User: How does a small protein grip a helical surface where greasy side chains and small alanines lie among charged residues? My target is a TetR/AcrR family transcriptional regulator C-terminal domain-containing protein from Actinomycetes, and my binder is an 87-residue minibinder.

Target: MLERLLALLDEGGVPAAQAAWGVNVLLQSATATAAEESMRAQAQQRAEQEWDALSHALHEVDGRTHPRLHALADELLSGTPEERLSWSFRMLINGIAETPVRRG

Starting binder: SNSIVPSKPLKELIKFLVKGTKFMKILFIIKNELEEHPEKYSDEAEEDDKELVDFLIFGFFKDGKEFDKKLDKKVKKNGFEHLLENV

Modelled complex:
Amino acid sequence: MLERLLALLDEGGVPAAQAAWGVNVLLQSATATAAEESMRAQAQQRAEQEWDALSHALHEVDGRTHPRLHALADELLSGTPEERLSWSFRMLINGIAETPVRRG
Amino acid sequence: SNSIVPSKPLKELIKFLVKGTKFMKILFIIKNELEEHPEKYSDEAEEDDKELVDFLIFGFFKDGKEFDKKLDKKVKKNGFEHLLENV
């Protein structure tokens, strides 16, 4: 598995040092997401209630005291879990590709 | 800092990570059920833990339809379908 991740990063043109450091970030993100979502699947009703409460709270935010939350409420709530997950990996991979490990 | 269209290898990496995350989620759901309700399952809990560890090790390293079929079969064999209906 680790070799396959490194091979795909290499084939995608990611420098080797950045791939070596970045693959751990990808694995940590995947593992943490899986653990968090497994707990939410067991408590489906509570997770739905928490999402509804968050949505209500974000739409009730006062734009004078919390202008960024007020302006971004819809975007913060947007997307399906799969869309968000795919976007997150794409964002992490772009960051890995663009972030030098050191200047040397 | 531009919008990078992923190359074919990076698109495949994203798909592999998404599928692997879903697979790990399924294994964590099964693990959590066994830990929360040990009385509901047999005194074979030690054997079930070993099977779960084997799934984590081999399943995360494998990608393909054959693995998906094996996972589905183990889910059905152990009666976990109801836990995974919304996965």

Reply: It has to cover the nonpolar surface without crowding it or burying unpaired charges. All structures here are computed, and every verdict on binding is a prediction from a modelled interface, not a measurement. Each candidate makes swaps in the binder and is compared with the baseline, the best design so far.

User: Binder I4 touches target N94, T21 sits against target T33, A34 and L85, and E33 grazes target Q42. Would I4->H + T21->Y + E33->N be expected to raise or lower binding?

Reply: Lower it, most likely. Binder H4 has no steady partner, Y21 adds target E37, and N33 hydrogen-bonds to target Q42. Nearby, binder I14 and V18 lose some packing, so the tyrosine may be propping the helices apart, though the swaps aren't separated.

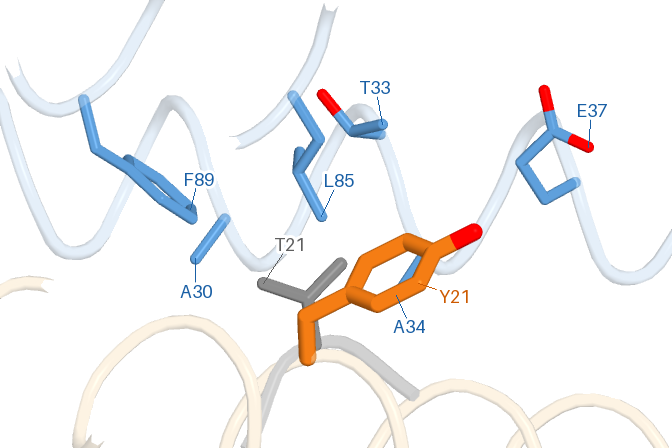
T21->Y near target T33, A34, E37 and L85, with the old side chain gray, the new one orange and target residues blue. Each close-up shows one of several predicted models, with close polar atoms joined by dashes; the text follows the consensus of the predictions, so the two can differ.

User: Binder P9 meets target E11 and G12, I14 contacts target S86, F89, R90 and I93, and K25 salt-bridges target E37. In short, what should P9->N + I14->W + K25->I do?

Reply: It is expected to diminish binding. Binder N9 hydrogen-bonds to the target's E11 backbone, but W14 misses target I93, and I25 cannot pair with a charge. Either loss could contribute.

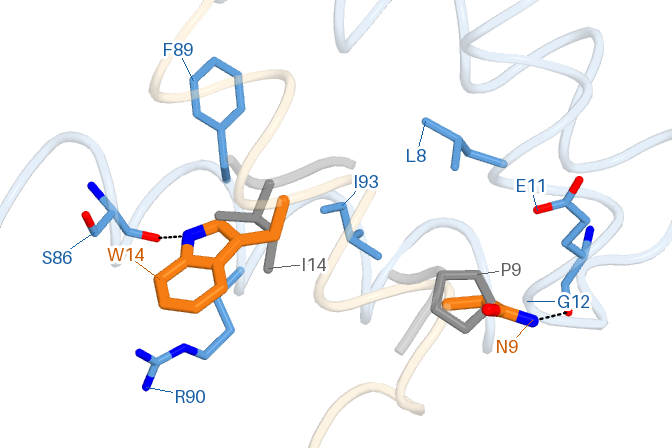
I14->W and P9->N with target E11, G12, S86, F89, R90 and I93.

User: Tell me whether T21->I + M24->F affects binding. Binder T21 lies against target T33, A34 and L85, and M24 against target A30, T31 and A34.

Reply: It doesn't appear to in the model. Binder I21 adds target A30 and F89, and F24 reaches target M1, while binder L10 loses some packing. The gains and losses may cancel.

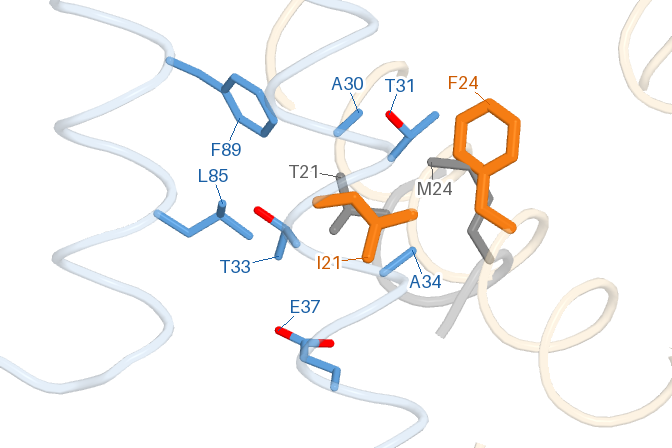
T21->I and M24->F among target A30, T31, T33, A34, L85 and F89.

User: Binder E12 pairs with target R4, F28 covers target A34 and A35, and E33 brushes target Q42. Will E12->Q + F28->A + E33->Y engage the target more strongly?

Reply: No, less strongly, by prediction. The salt bridge goes, binder A28 only skims target S38, and Y33 still scarcely meets target Q42. Losing both a charge pair and a ring over the alanines plausibly explains it.

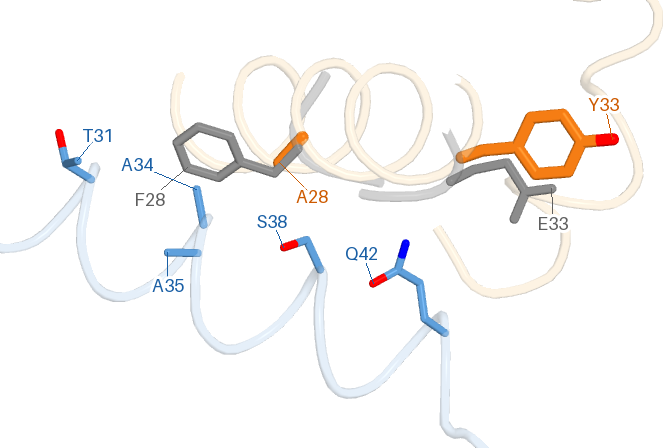
F28->A and E33->Y near target A34, A35, S38 and Q42.

User: Binder M24 rests on target A30, T31 and A34. Is binding preserved, improved or reduced following M24->L?

Reply: Preserved, the model suggests. Binder L24 keeps only target A34, but binder T21 picks up target A30, perhaps compensating for the shorter side chain.

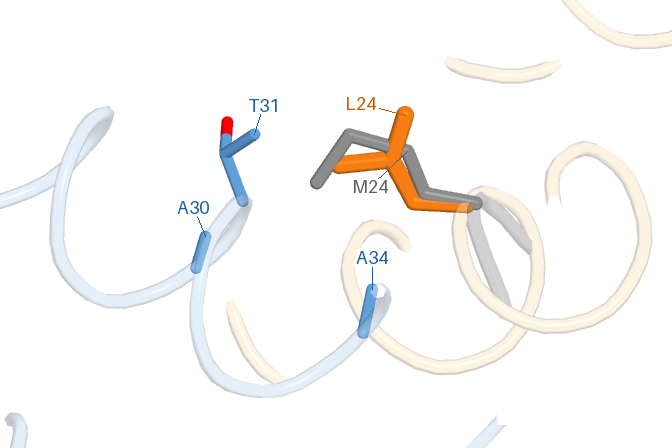
M24->L beside target A30, T31 and A34.

User: Binder T21 touches target T33, A34 and L85, and F61 touches target M1. Can T21->F + F61->I out-bind the baseline?

Reply: No, it is predicted to fall short. Binder F21 adds target E37, I61 lets go of target M1, and binder I14 loses target F89, as it did with tyrosine at 21. A ring may be too bulky there, though neither ring is tested alone.

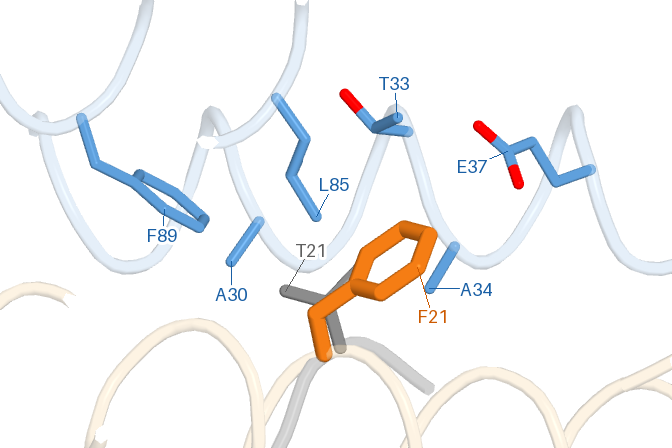
T21->F facing target T33, A34, E37 and L85.

User: Binder F28 lies over target A34 and A35. Would F28->Y be expected to raise or lower binding?

Reply: Neither; it would likely leave binding unchanged. Binder Y28 keeps both alanines and adds target S38. The ring presumably does the same job with or without a hydroxyl.

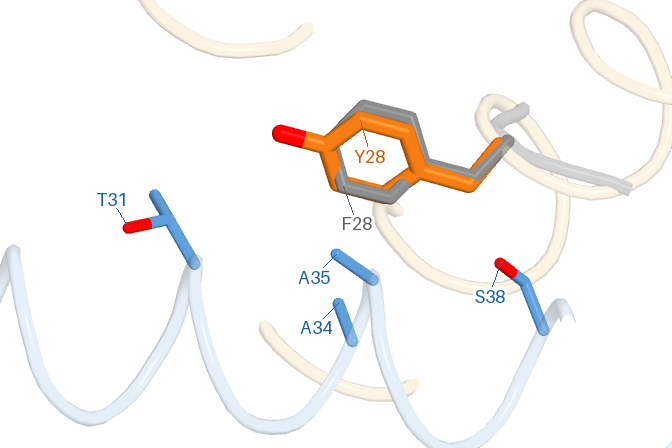
F28->Y over target A34, A35 and S38.

User: Binder F60, in a loop, contacts target M1 and L27. What is the expected effect of F60->A?

Reply: It is expected to have no effect. Binder A60 holds neither residue, which suggests that this loop ring contributes little in the starting pose.

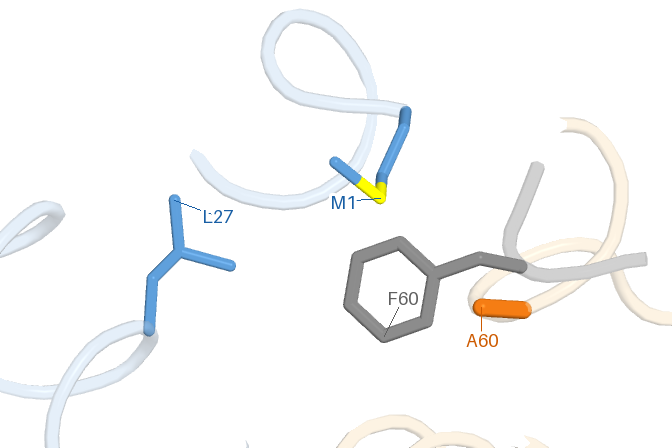
F60->A near target M1 and L27.

User: Binder K25 runs along target A34, E37 and S38 and forms a salt bridge with that glutamate. Does K25->R affect binding?

Reply: Not in the prediction. Binder R25 keeps the packing without the bridge, and binder D63 loses its pairing with target R4. Neither charge pair seems essential, perhaps because water competes for such charges.

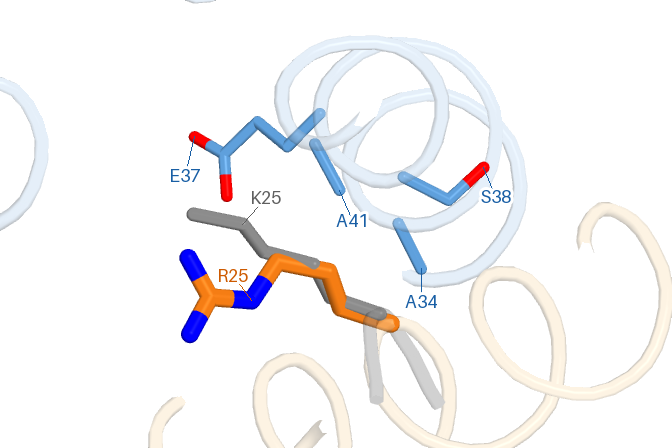
K25->R alongside target A34, E37 and S38.

User: Binder V5 has no steady partner, P6 leans on target R90, and S7 grazes target G12. Will V5->I + P6->V + S7->A bind more strongly?

Reply: No, about as strongly, as modelled. Binder I5 meets target I93 and N94, with a backbone hydrogen bond to the latter, while V6 disengages and A7 stays marginal. This looks like trading one foothold for another.

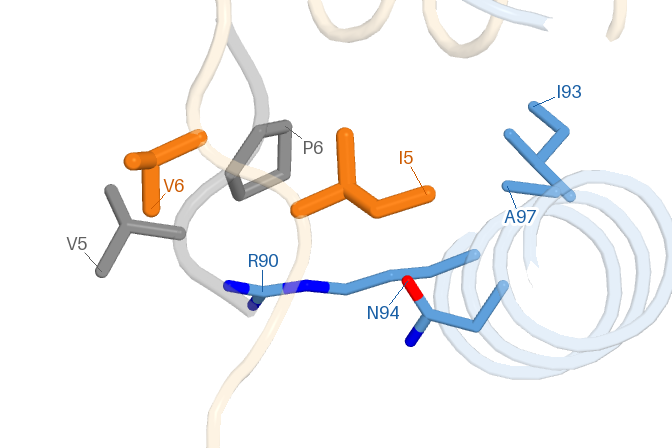
V5->I and P6->V near target R90, I93 and N94.

User: Binder L56, in the second helix, makes no lasting target contact. Is binding preserved, improved or reduced following L56->F?

Reply: Improved, in the prediction, so this becomes the baseline. Binder F56 settles against target M1, and binder M24 now touches it too. The larger ring probably helps enclose that methionine, whose flexible, sulfur-containing side chain suits aromatic neighbours.

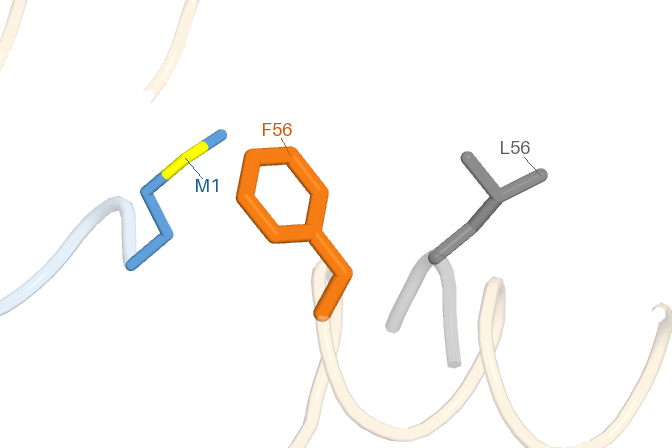
L56->F beside target M1, with the old binder laid onto the new pose.

User: Neither binder H37 nor N78 holds the target. Can H37->N + N78->H out-bind the baseline?

Reply: No, it is predicted to tie. Neither replacement finds a steady partner, which fits positions outside the interface.

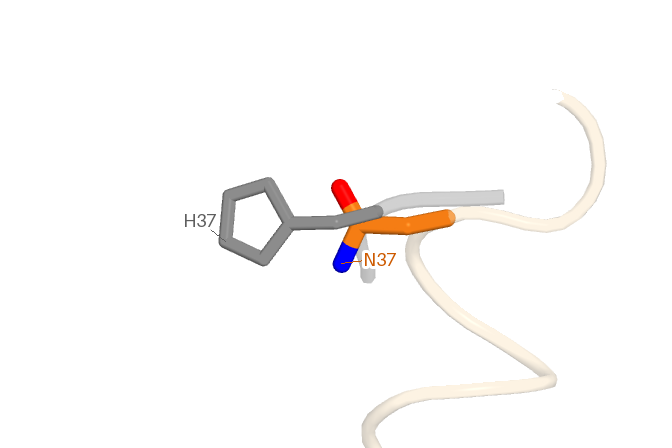
H37->N, with no target residue close enough to draw.

User: Binder L17 nestles against target L5, L26 and F89, and V18 against target L85, S86 and F89. Would L17->F + V18->L be expected to raise or lower binding?

Reply: Lower it, most likely. Binder F17 keeps the same partners, but L18 loses target F89 and binder L13 loses target L5. Extra bulk may disturb an already snug fit.

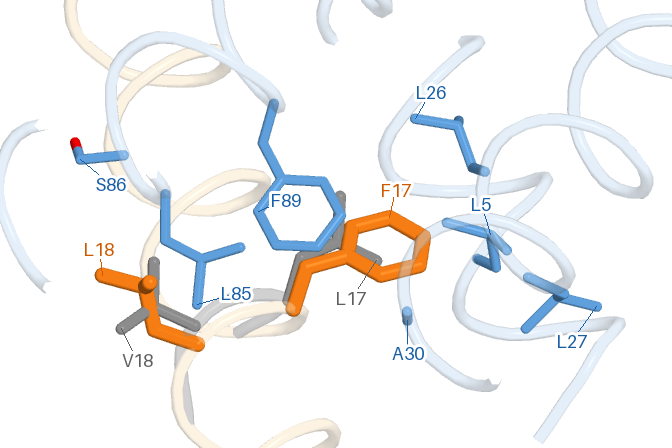
L17->F and V18->L among target L5, L26, L85, S86 and F89.

User: Binder L17 contacts target L5, L26 and F89, while F28 now covers target T31, A34 and A35. What should L17->F + F28->I do?

Reply: It is expected to diminish binding. Binder F17 adds target L27 and A30, yet binder V18 loses target F89, and I28 touches only target A34 and S38. Both losing candidates with F17 loosen position 18, hinting at crowding, though removing the ring at 28 may also cost something.

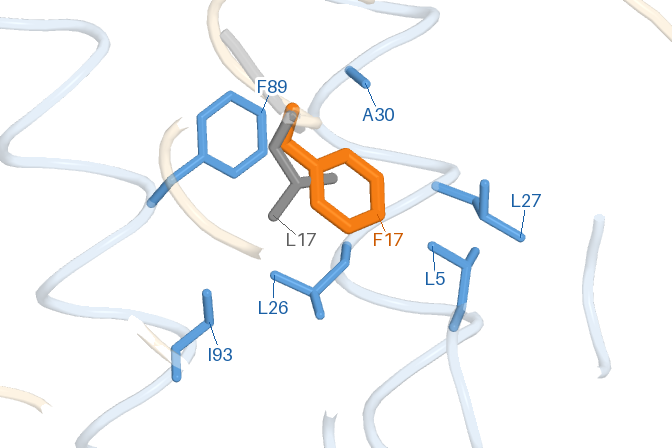
L17->F among target L5, L26, L27, A30 and F89.

User: Binder P9 touches target E11 and G12, H37 is free, and I57 just brushes target M1. Tell me whether P9->T + H37->N + I57->F affects binding.

Reply: It seems to: predicted binding improves, and all these swaps enter the baseline. Binder T9 keeps the proline's partners, N37 stays free, and F57 forms backbone-to-backbone hydrogen bonds with target M1 and L2. That pairing may anchor the start of the target chain, but it doesn't involve the ring directly, and no swap is isolated.

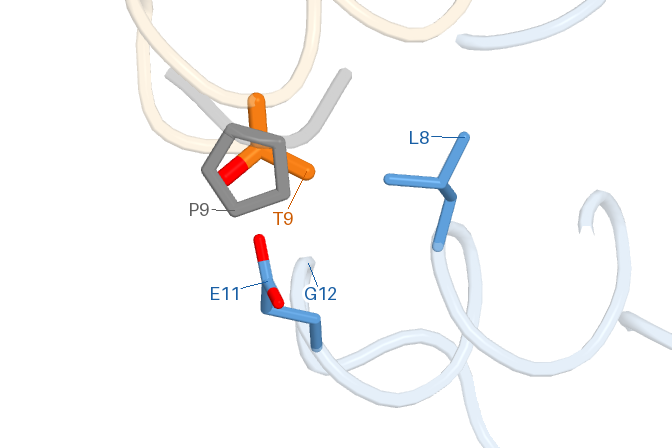
P9->T near target L8, E11 and G12.

User: Binder S1 and E33 have no steady partners, while F58 now rests on target L2. Will S1->N + E33->K + F58->Q engage the target more strongly?

Reply: No, far less strongly, by prediction. Binder N1 stays free, K33 grazes target Q42, and Q58 releases target L2. Binder F56 also loses its backbone bond to target M1, and binder E12 its bridge to target R4. Putting a polar amide in place of a ring against leucine is the likeliest cause, though it isn't tested alone.

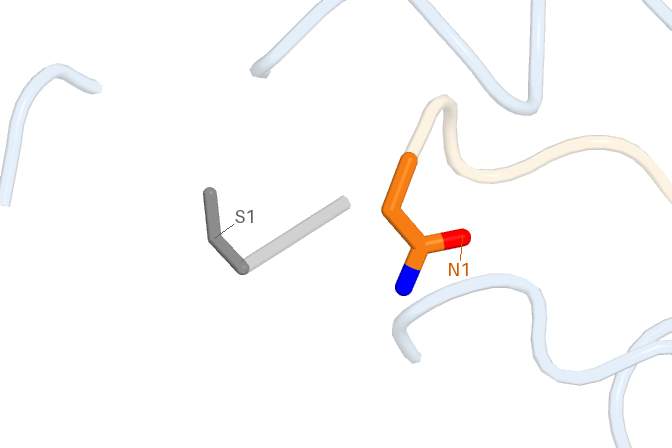
S1->N, with the old binder laid onto the new pose and no target residue close enough to draw.

User: Binder I4 now only skims target G12, and K19 has no steady contact. Is binding preserved, improved or reduced following I4->L + K19->R?

Reply: Reduced, in the model. Binder L4 still skims target G12 and R19 stays free, so the contacts don't explain the drop.

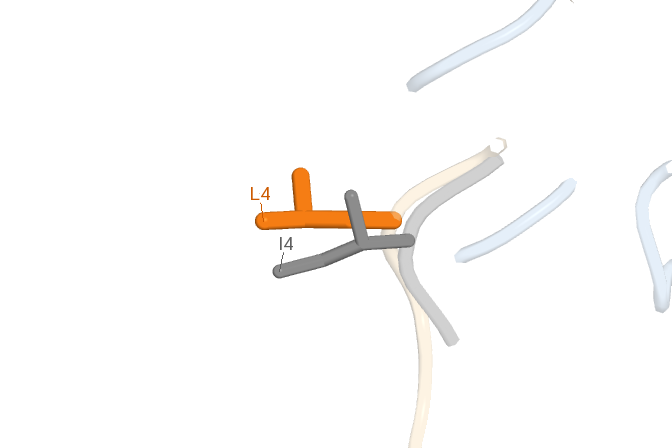
I4->L, with no target residue close enough to draw.

User: Binder K19 and the loop residue G64 both lack steady target contacts. Can K19->R + G64->F out-bind the baseline?

Reply: Yes, it is predicted to, and both swaps are kept. Binder R19 remains free, while F64 joins the rings around target M1. Further burial of that methionine is the plausible reason, though the arginine's share is unknown.

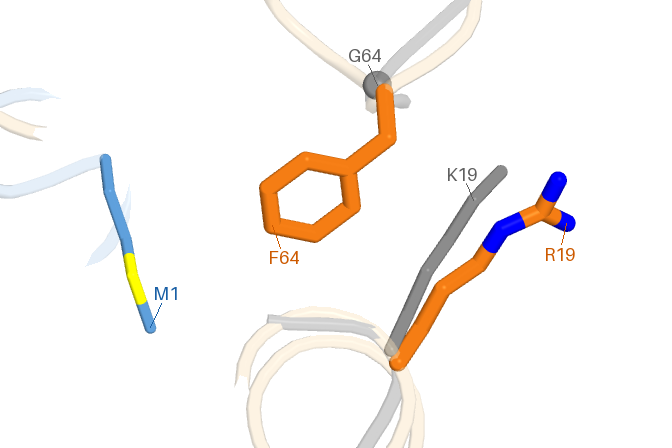
G64->F and K19->R, with target M1.

User: Which design comes out best overall?

Reply: That one, predicted to bind far better than the start. It carries P9->T + K19->R + H37->N + L56->F + I57->F + G64->F.

Final binder: SNSIVPSKTLKELIKFLVRGTKFMKILFIIKNELEENPEKYSDEAEEDDKELVDFFFFGFFKDFKEFDKKLDKKVKKNGFEHLLENV

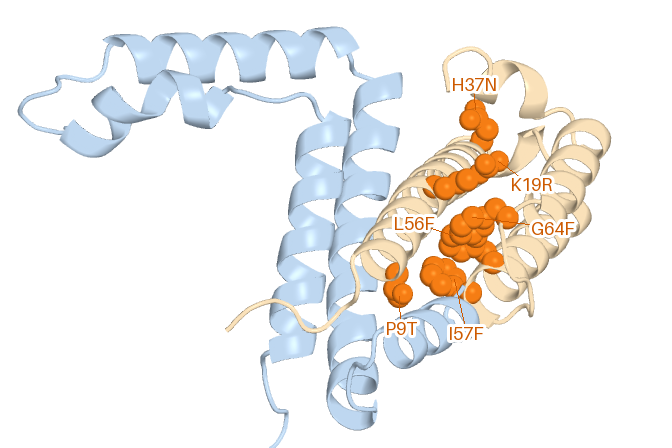
The final complex, with the target pale blue, the binder pale orange and side chains changed from the start as orange spheres.

User: So what does this target want from a binder?

Reply: The predictions favor a long helix with aliphatic side chains at binder 10, 13, 14, 17 and 18, meeting target L5, L9, F89 and I93. They favor compact threonine or isoleucine at binder 21, phenylalanine or tyrosine at 28 over the target's alanines, and probably glutamate at 12 facing target R4.

Every predicted gain adds a phenylalanine near the start of the target chain. The best design has binder F56 and F64 joining F16 and F61 around target M1, F57 pairing backbones there, and F58 against target L2. Only the gain from F56 is isolated, and the model may treat this chain end differently from a longer protein.

The predictions caution against rings at binder 21, extra bulk at 14, 17 and 18, losing the ring at 28, and a polar residue at 58, although each warning comes from combined swaps.